An arginine sat in the middle of the site we are going to look at, on a strand, with leucines and acidic side chains nearby. It belonged to our target, a DUF2262 domain-containing protein from Pseudonocardiaceae, and the binder was a nanobody. Every structure and binding outcome here came from a prediction model, with nothing measured.

The target sequence: MTITIPGFGELPPVDHTPDGVACWNTTAAGTSVSVLVEDPATTDDLDLPFIGSVLEDRERLLITAQLAVADHLREHPDYEAGAVADPEFTFHPGRDWLVRFAECRVPGFTELGIVVVFNGADVVGVDDLADVDLADD

The starting nanobody: QVQLVESGGGLVQAGGSLRLSCAASGIDVSNSPMGWYRQAPGKERELVAGIKDSRDSTYYADSVKGRFTISRDNAKNTVYLQMNSLKPEDTAVYYCAAYDFASPIKKYWGQGTQVTVSS

Computed backbone of the complex, before any changes:
Amino acid sequence: MTITIPGFGELPPVDHTPDGVACWNTTAAGTSVSVLVEDPATTDDLDLPFIGSVLEDRERLLITAQLAVADHLREHPDYEAGAVADPEFTFHPGRDWLVRFAECRVPGFTELGIVVVFNGADVVGVDDLADVDLADD
Amino acid sequence: QVQLVESGGGLVQAGGSLRLSCAASGIDVSNSPMGWYRQAPGKERELVAGIKDSRDSTYYADSVKGRFTISRDNAKNTVYLQMNSLKPEDTAVYYCAAYDFASPIKKYWGQGTQVTVSS
């Protein structure tokens, strides 16, 4: 079953999801967008108009995300603000979402990507995926 | 439930080759970043190779660049690490890791597979 994000388009379901997890994704014009529901009973809690509004405003929100990465890395003098690239969006039910930057123009940063976590328009965290201690447990 | 199961480790002479496998269940390797880490005795676990996305963009640590190749087989939901020109310094337990972009983000580790390179 396909979902439709207002102002953006249709996302097909992903074929290989774990039991009880639903995912829809697309990659269009260099933009990767995923919607992830870990409990199928919460699928109706997806706020598709909100997702559409984030994607419509994504250039501004990506600048916010890039600044959050720069602040996170401010002790690293070789890092340049705006160096992260190849954003991938993941949305959850409600207003929780994240951007993963898969690449960085400055060598030695974001080996597996760096994630900026949002609630609504607010940054709530920055996570480096290569960090051995990230999300242990 | 996500499980990652490494295999293919063992004892090999310097200059030899091994291929490690990470069979995944409960997570789709085609759409998630995947990494191989290693931990030598008395050292911190370190990332040695990664697949960043479905376009097969990859990362290699300088110590293994040109000798190790990460790849995946989406039909088997499996990630590989081909290790060539092995050196005694490559002796370690090798772990694969995968990520679930849940709220909050979850990282999963396999049990590890021992690689021992004799001189």
């Amino acid at each position: 079953m396909t979902i439709t994000i207002p102002g953006f388009g249709e996302l097909p379901p992903v074929d290989h999801t774990p039991d009880g997890v639903a995912c829809w994704n697309t990659t269009a014009a260099g933009t990767s967008v995923s919607v992830l529901v870990e409990d199928p009973a919460t699928t109706d809690d997806l706020d598709l108009p909100f997702i559409g509004s984030v994607l419509e405003d994504r250039e501004r929100l990506l600048i916010t995300a890039q600044l959050a990465v720069a602040d996170h890395l401010r002790e690293h003098p070789d890092y340049e603000a705006g160096a992260v690239a190849d954003p991938e969006f993941t949305f959850h039910p409600g207003r929780d979402w994240l951007v993963r930057f898969a690449e960085c123009r400055v060598p030695g940063f974001t080996e597996l990507g760096i994630v900026v976590v949002f609630n609504g328009a607010d940054v709530v965290g920055v996570d480096d995926l290569a960090d051995v201690d990230l999300a242990d447990d | 439930q996500v499980q990652l199961v490494e295999s293919g480790g063992g004892l090999v002479q310097a200059g030899g080759s091994l291929r490690l496998s990470c069979a995944a269940s409960g997570i789709d390797v085609s759409n998630s970043p995947m990494g191989w880490y290693r931990q030598a005795p008395g050292k911190e676990r370190e990332l040695v190779a990664g697949i960043k996305d479905s376009r097969d963009s990859t990362y290699y640590a300088d110590s293994v660049k040109g000798r190790f190749t990460i790849s995946r087989d989406n039909a088997k939901n499996t990630v590989y690490l081909q290790m060539n020109s092995l050196k005694p310094e490559d002796t370690a337990v090798y772990y694969c890791a995968a990520y679930d972009f849940a709220s909050p983000i979850k990282k999963y580790w396999g049990q590890g597979t021992q690689v021992t390179v004799s001189s």

Numbering runs sequentially along each chain, not by an antibody scheme. Edited residues are always the nanobody's, and the partners they touch are the target's.

We begin with Pro33 to Ile, Phe101 to Leu and Lys107 to Arg. Pro33, in CDR1, lay against that target arginine, Arg100. In CDR3, Phe101 covered Thr90, Leu98, Arg100 and Leu129, while Lys107 hydrogen-bonded to the backbone of Asp131 and Val132. This variant ranked far worse than the start. It could not be placed reliably on the target, so no single edit could be blamed.

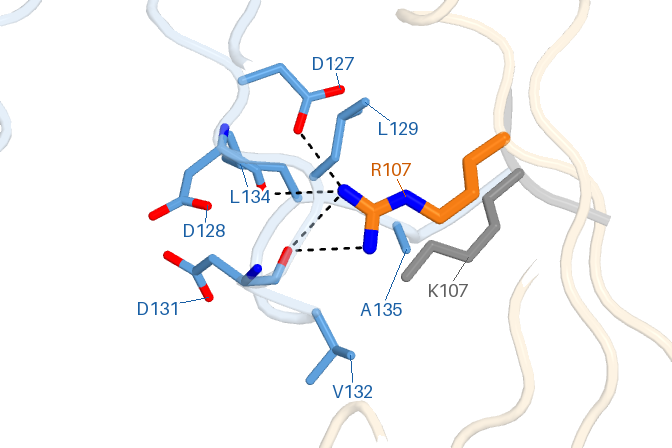
Lys107 to Arg near the target's Asp131, Val132 and Leu134, with the old side chain gray, the new one orange and target residues blue. Each close-up shows one of several predicted models, with close polar atoms joined by dashes; only those that persist from model to model count as bonds in the text.

Arg55 to Thr changed a CDR2 residue that only grazed Asp86. The ranking hardly moved. Threonine found no stable partner, and elsewhere the nanobody's Lys106 lost its salt bridge to Glu38, suggesting that neither contact mattered much here.

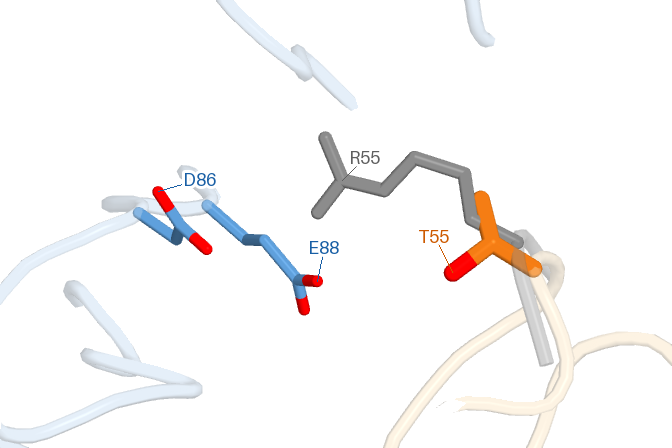
Arg55 to Thr beside the target's Asp86 and Glu88.

Tyr99 to Met replaced a CDR3 ring that rested on Leu112 and Leu129 and hydrogen-bonded to the Leu129 backbone. Predicted affinity held level. Methionine reached both leucines, and the nanobody's Lys107 took over the backbone bond, so the aromatic ring seemed dispensable.

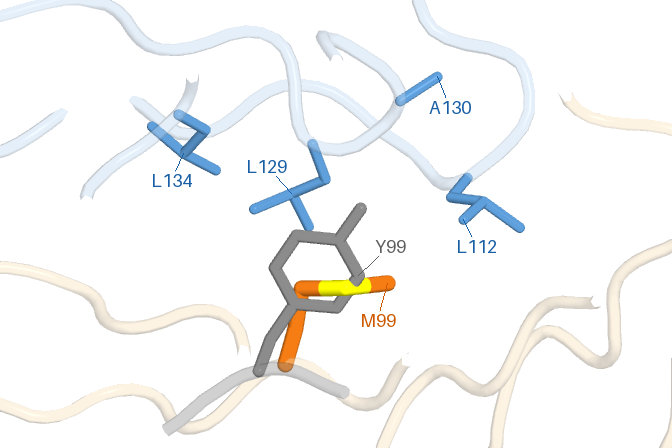
Tyr99 to Met by the target's Leu112 and Leu129.

Next came Asp28 to Pro, Gly50 to Leu and Tyr99 to Phe. Asp28, in CDR1, brushed Val14 and His16; Gly50, in CDR2, just reached Leu112; Tyr99 still sat on its leucines. Predicted affinity fell sharply. Leu50 pressed on Leu112, but the nanobody's Leu47 lost that contact and its Tyr37 lost a hydrogen bond to the Ala130 backbone. Bulk at position 50 may have displaced the framework, though the other edits could have contributed.

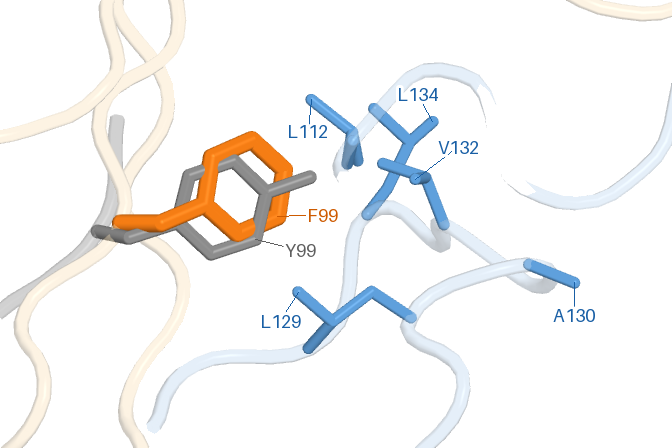
Tyr99 to Phe among the target's Leu112, Leu129 and Val132.

Lys106 to Gly removed the CDR3 side chain that paired with Glu38. The variant ranked worse, and glycine made no lasting contact. That salt bridge had vanished before at no cost, so perhaps the real trouble was a looser loop.

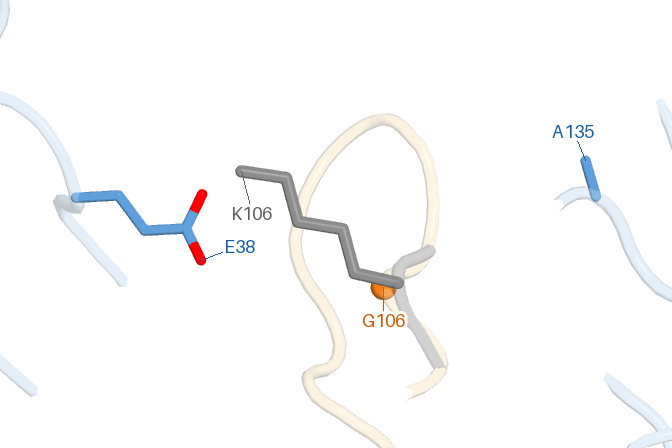
Lys106 to Gly near the target's Glu38 and Ala135.

Now consider Gly50 to Ile, Phe101 to Gly and Lys106 to Arg, at the positions facing Leu112, the Arg100 patch and Glu38, respectively. Together they ranked far worse, and the model found no convincing way to dock them. Stripping away the side chain at 101 and crowding position 50 were both plausible causes.

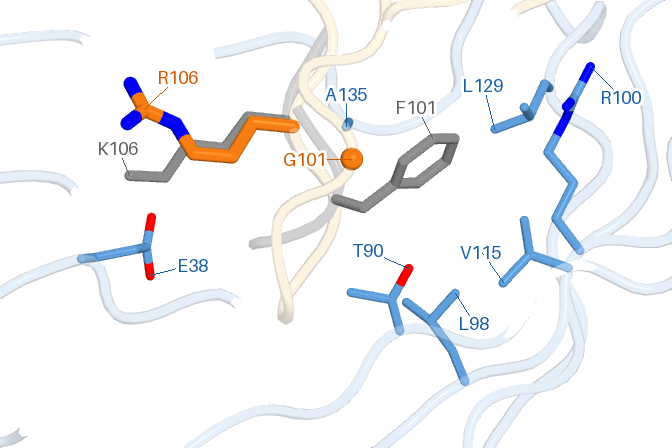
Phe101 to Gly and Lys106 to Arg, laid onto the earlier design's pose, with the target's Leu98, Arg100 and Glu38.

Another variant combined Pro33 to Val, Ser57 to Arg and Tyr99 to Ile. Pro33 touched Arg100, Ser57 in CDR2 hydrogen-bonded to Glu103, and Tyr99 lay on Leu112 and Leu129. Predicted affinity rose, and this replaced the start as the working design. Val33 now met Leu112, Ile99 kept Leu129, and Arg57 formed salt bridges with Asp86 and Glu103. A long cation between acids and branched hydrophobes against leucines both made chemical sense, but their shares could not be separated.

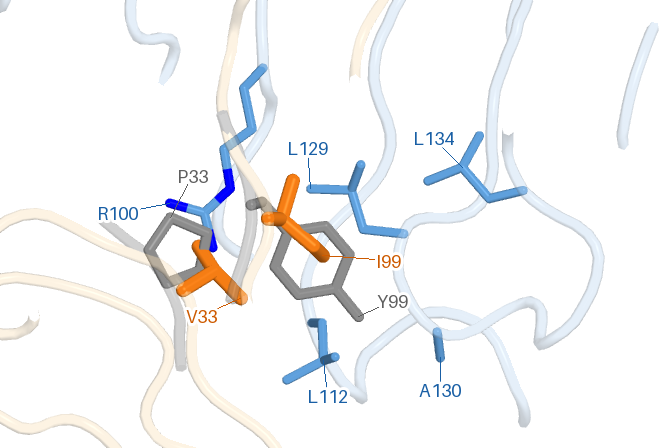
Tyr99 to Ile and Pro33 to Val with the target's Arg100, Leu112 and Leu129.

On that background came Lys52 to Arg, Asp100 to Ile and Phe101 to Trp. Lys52, in CDR2, paired with Glu103, bonded to the Ala102 backbone and leaned on Leu112. The nanobody's Asp100 skimmed Leu36, and Phe101 lay on Arg100 and Leu129. The result ranked far worse. Tryptophan reached Thr90 and Val115 as well, but Arg52 gave up Ala102 and Leu112, and the nanobody's Tyr37 lost its bond to Ala130. The larger side chains may have shifted the fit.

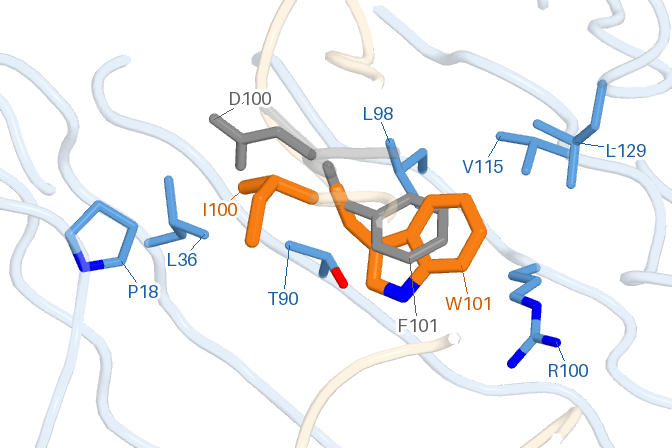
Phe101 to Trp and Asp100 to Ile near the target's Leu36, Arg100 and Leu129.

Ile27 to Met, Arg57 to Lys and Lys106 to Gln followed. Ile27 lightly touched Pro18, Arg57 bridged Asp86 and Glu103, and Lys106 by now only brushed Ala135 and Asp137. Predicted affinity fell. Lys57 kept the salt bridges but no longer packed against Glu103, and Gln106 had no steady partner. Arginine's broad, flat tip may have offered more than charge, although it was not tested alone.

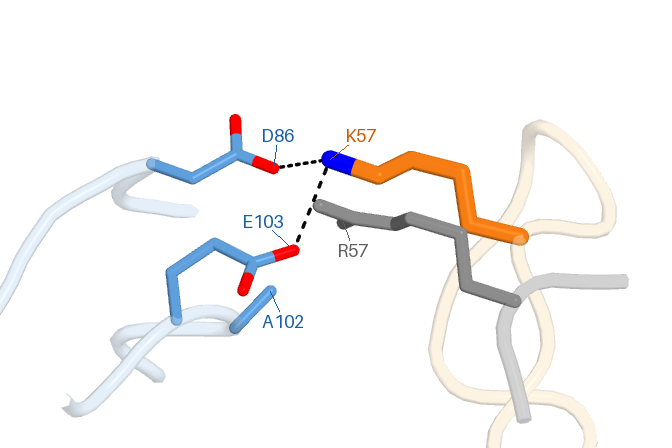
Arg57 to Lys by the target's Asp86 and Glu103.

What about Val33 to Ile, Asp53 to Tyr and Arg55 to Leu? Val33 rested on Leu112, Asp53 sat near the like-charged Glu88, and Arg55 had no regular partner. This variant ranked worse. Ile33 added Arg100, but Tyr53 made only glancing contacts, and the nanobody's Lys52 and Arg57 both lost their salt bridges to Glu103. Disturbing that network probably outweighed any relief of repulsion.

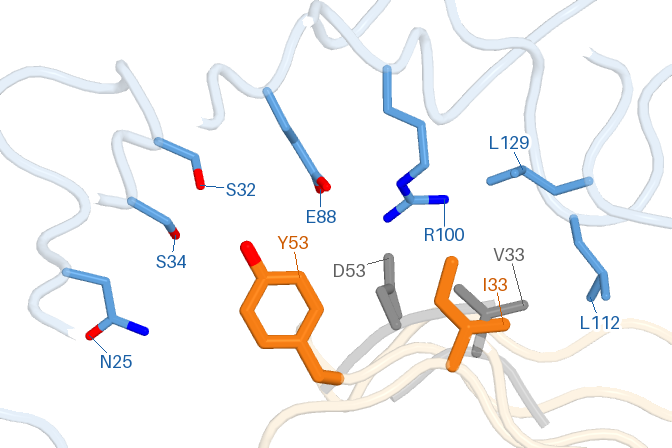
Asp53 to Tyr and Val33 to Ile near the target's Glu88, Arg100 and Leu112.

Ala102 to Gly took a methyl group from a CDR3 residue that grazed Leu36, Glu38 and His92. It ranked better and was carried into the working design. Glycine itself added only a faint touch on Leu98. Over in CDR2, however, Ser54 gained hydrogen bonds to Glu88, and Asp53 settled against the target's own Ala102. Extra room or backbone freedom may have let the nanobody seat differently.

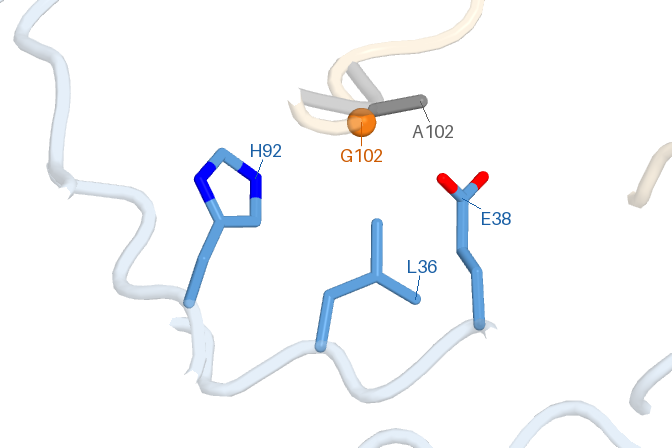
Ala102 to Gly beside the target's Leu36, Glu38 and His92.

Phe101 to Leu then appeared by itself. The ring had been lying on Leu98, Arg100 and Leu129, with its backbone bonded to His92. Predicted affinity was essentially unchanged. Leucine retained Leu129 and the backbone bond, so a smaller hydrophobe apparently sufficed.

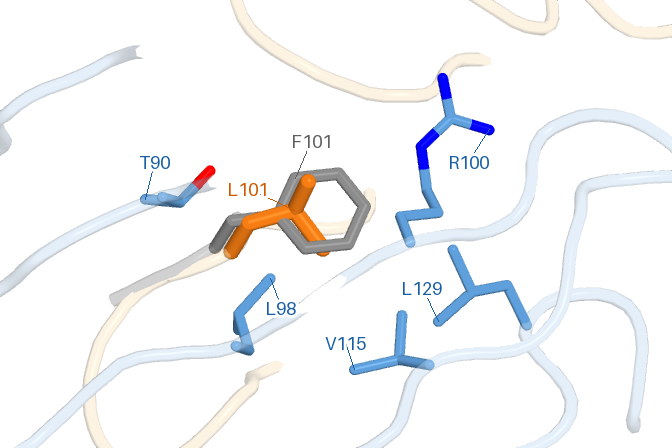
Phe101 to Leu with the target's Leu98, Arg100 and Leu129.

Asp100 to Tyr removed a CDR3 negative charge close to Glu38. The variant ranked about the same. Tyrosine packed against Pro18 and Leu36, but the nanobody's Lys107 let go of Leu129 and Leu134, so gains and losses may have cancelled.

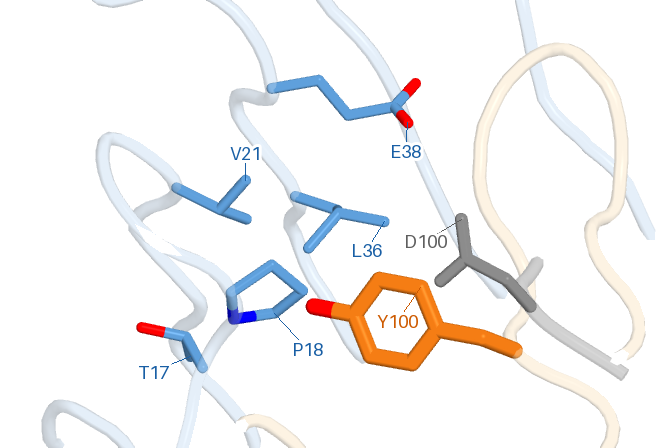
Asp100 to Tyr near the target's Pro18, Leu36 and Glu38.

Then we had Asp53 to Asn, Tyr59 to Lys and Phe101 to Ile. Asp53 touched the target's Ala102, Tyr59 in CDR2 lay against Glu111, and Phe101 occupied its usual patch. Predicted affinity fell steeply. Asn53 lost contact, Lys59 traded Glu111 for a salt bridge with Glu103, and Ile101 kept Leu98 and Leu129 but not Arg100. The new ion pair seemingly could not repay the lost packing, though no edit was isolated.

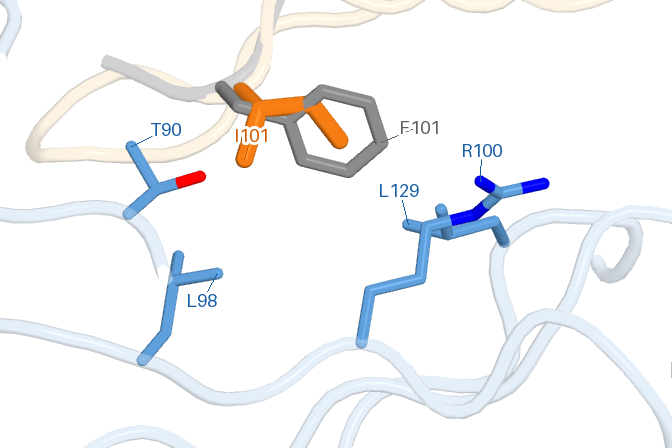
Phe101 to Ile among the target's Thr90, Leu98, Arg100 and Leu129.

Asp28 to Phe, Arg55 to Ser and Lys107 to Arg came together. Asp28 skimmed the target loop from Val14 to Pro18, Arg55 had by now paired with Asp86, and Lys107 bonded to the backbone of Leu129 and Asp131. The combination ranked worse. Phe28 packed on Thr17, Pro18 and Cys23, and Arg107 added a salt bridge to Asp136, while Ser55 lost Asp86 and the nanobody's Trp109 left Val132. Those losses might have mattered, but the contacts gave no clear explanation.

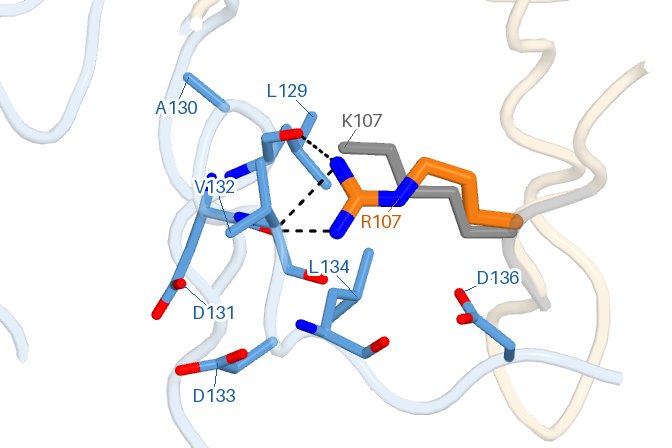
Lys107 to Arg along the target's Leu129, Asp131, Val132 and Asp136.

With Asp28 to Asn, Tyr59 to Phe and Phe101 to Met, the edits fell on residues facing the Pro18 loop, Glu111 and the Arg100 patch. The ranking stayed put. Asn28 still only skimmed the loop, Phe59 held Glu111, and Met101 held Arg100 and Leu129. The hydroxyl at 59 and the ring at 101 both looked optional.

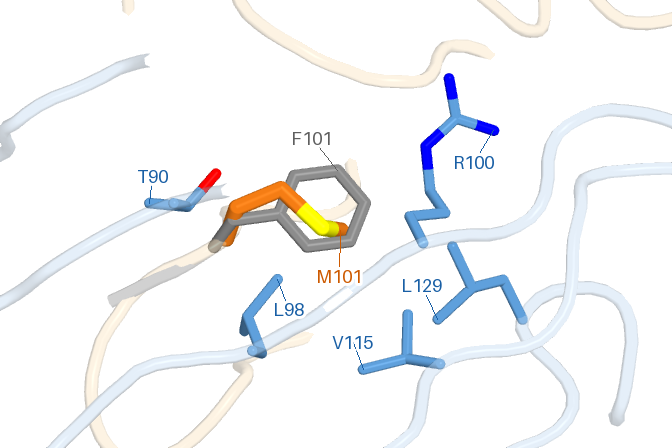
Phe101 to Met with the target's Leu98, Arg100 and Leu129.

Now take Asn31 to Thr, Gly50 to Met and Ser103 to Tyr. Asn31, in CDR1, hydrogen-bonded to Asn25, Gly50 just reached Leu112, and Ser103, in CDR3, rested on His92. This ranked far worse. Tyr103 extended to Asp96 and Met50 pressed on Leu112, but the nanobody's Val33 lost Leu112 and its Tyr37 lost Ala130 and Val132. As with leucine at 50, crowding was a likely cause, though unproven.

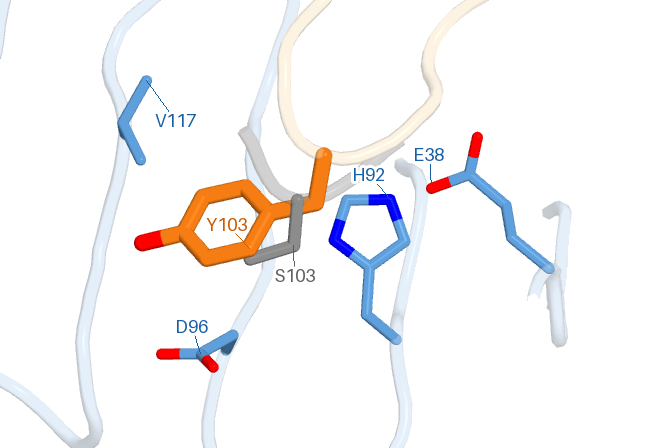
Ser103 to Tyr by the target's Glu38, His92 and Asp96.

Asp28 to Pro, Phe101 to Leu and Ser103 to Arg revisited the residues by the Pro18 loop, the Arg100 patch and His92. Predicted affinity rose, and all three edits entered the working design. Pro28 packed on Pro18 and Val21, and Leu101 on Arg100. Arg103 lay along His92 and Val117, formed a salt bridge with Asp96 and hydrogen-bonded to the Phe118 backbone. Since Leu101 alone had been neutral, the gain probably came from arginine's reach, proline's nonpolar fit, or both.

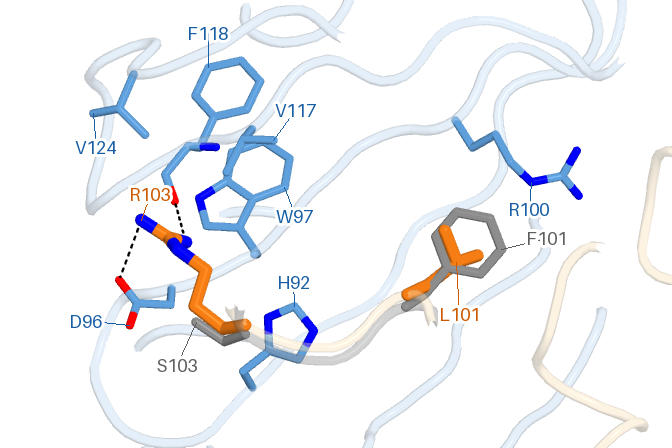
Phe101 to Leu and Ser103 to Arg with the target's His92, Asp96, Arg100 and Phe118.

That variant was the best overall. It ranked far better than the start, with a confidently modelled interface, and carried Pro28, Val33, Arg57, Ile99, Leu101, Gly102 and Arg103.

Its sequence: QVQLVESGGGLVQAGGSLRLSCAASGIPVSNSVMGWYRQAPGKERELVAGIKDSRDRTYYADSVKGRFTISRDNAKNTVYLQMNSLKPEDTAVYYCAAIDLGRPIKKYWGQGTQVTVSS

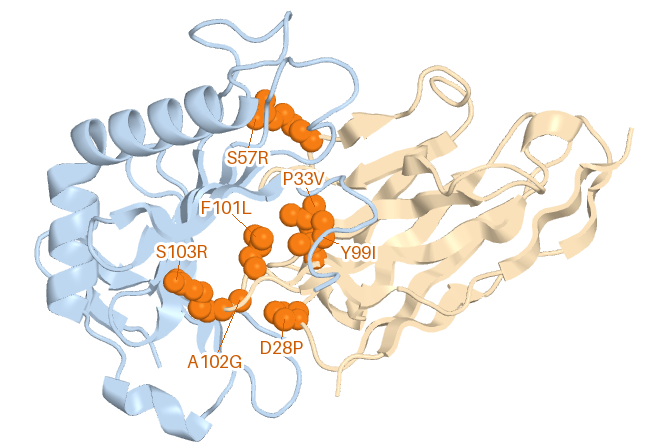
The final complex, with the target pale blue, the nanobody pale orange and side chains that differ from the start as orange spheres.

So what did this target want? The predictions favored modest hydrophobes in the center: nanobody positions 33, 99 and 101 against the target's Arg100, Leu112 and Leu129. Phenylalanine, leucine and methionine all served at 101, whose backbone bonded to His92. Around that center they favored long cations, with the nanobody's Lys52 at Glu103, Arg55 and Arg57 at Asp86, and Arg103 at Asp96. The best design also kept a ring at 59 against Glu111, Tyr37 and Lys107 bonded to the target backbone from Leu129 to Asp131, and a proline at 28 against Pro18. Glycine at 102 was preferred to alanine.

The predictions argued against glycine at nanobody position 106 and, less directly, against enlarging Gly50 or pulling CDR2 away from Glu103. Every variant that broke Tyr37's bond to the target's Ala130 ranked far worse, even when it made new contacts elsewhere.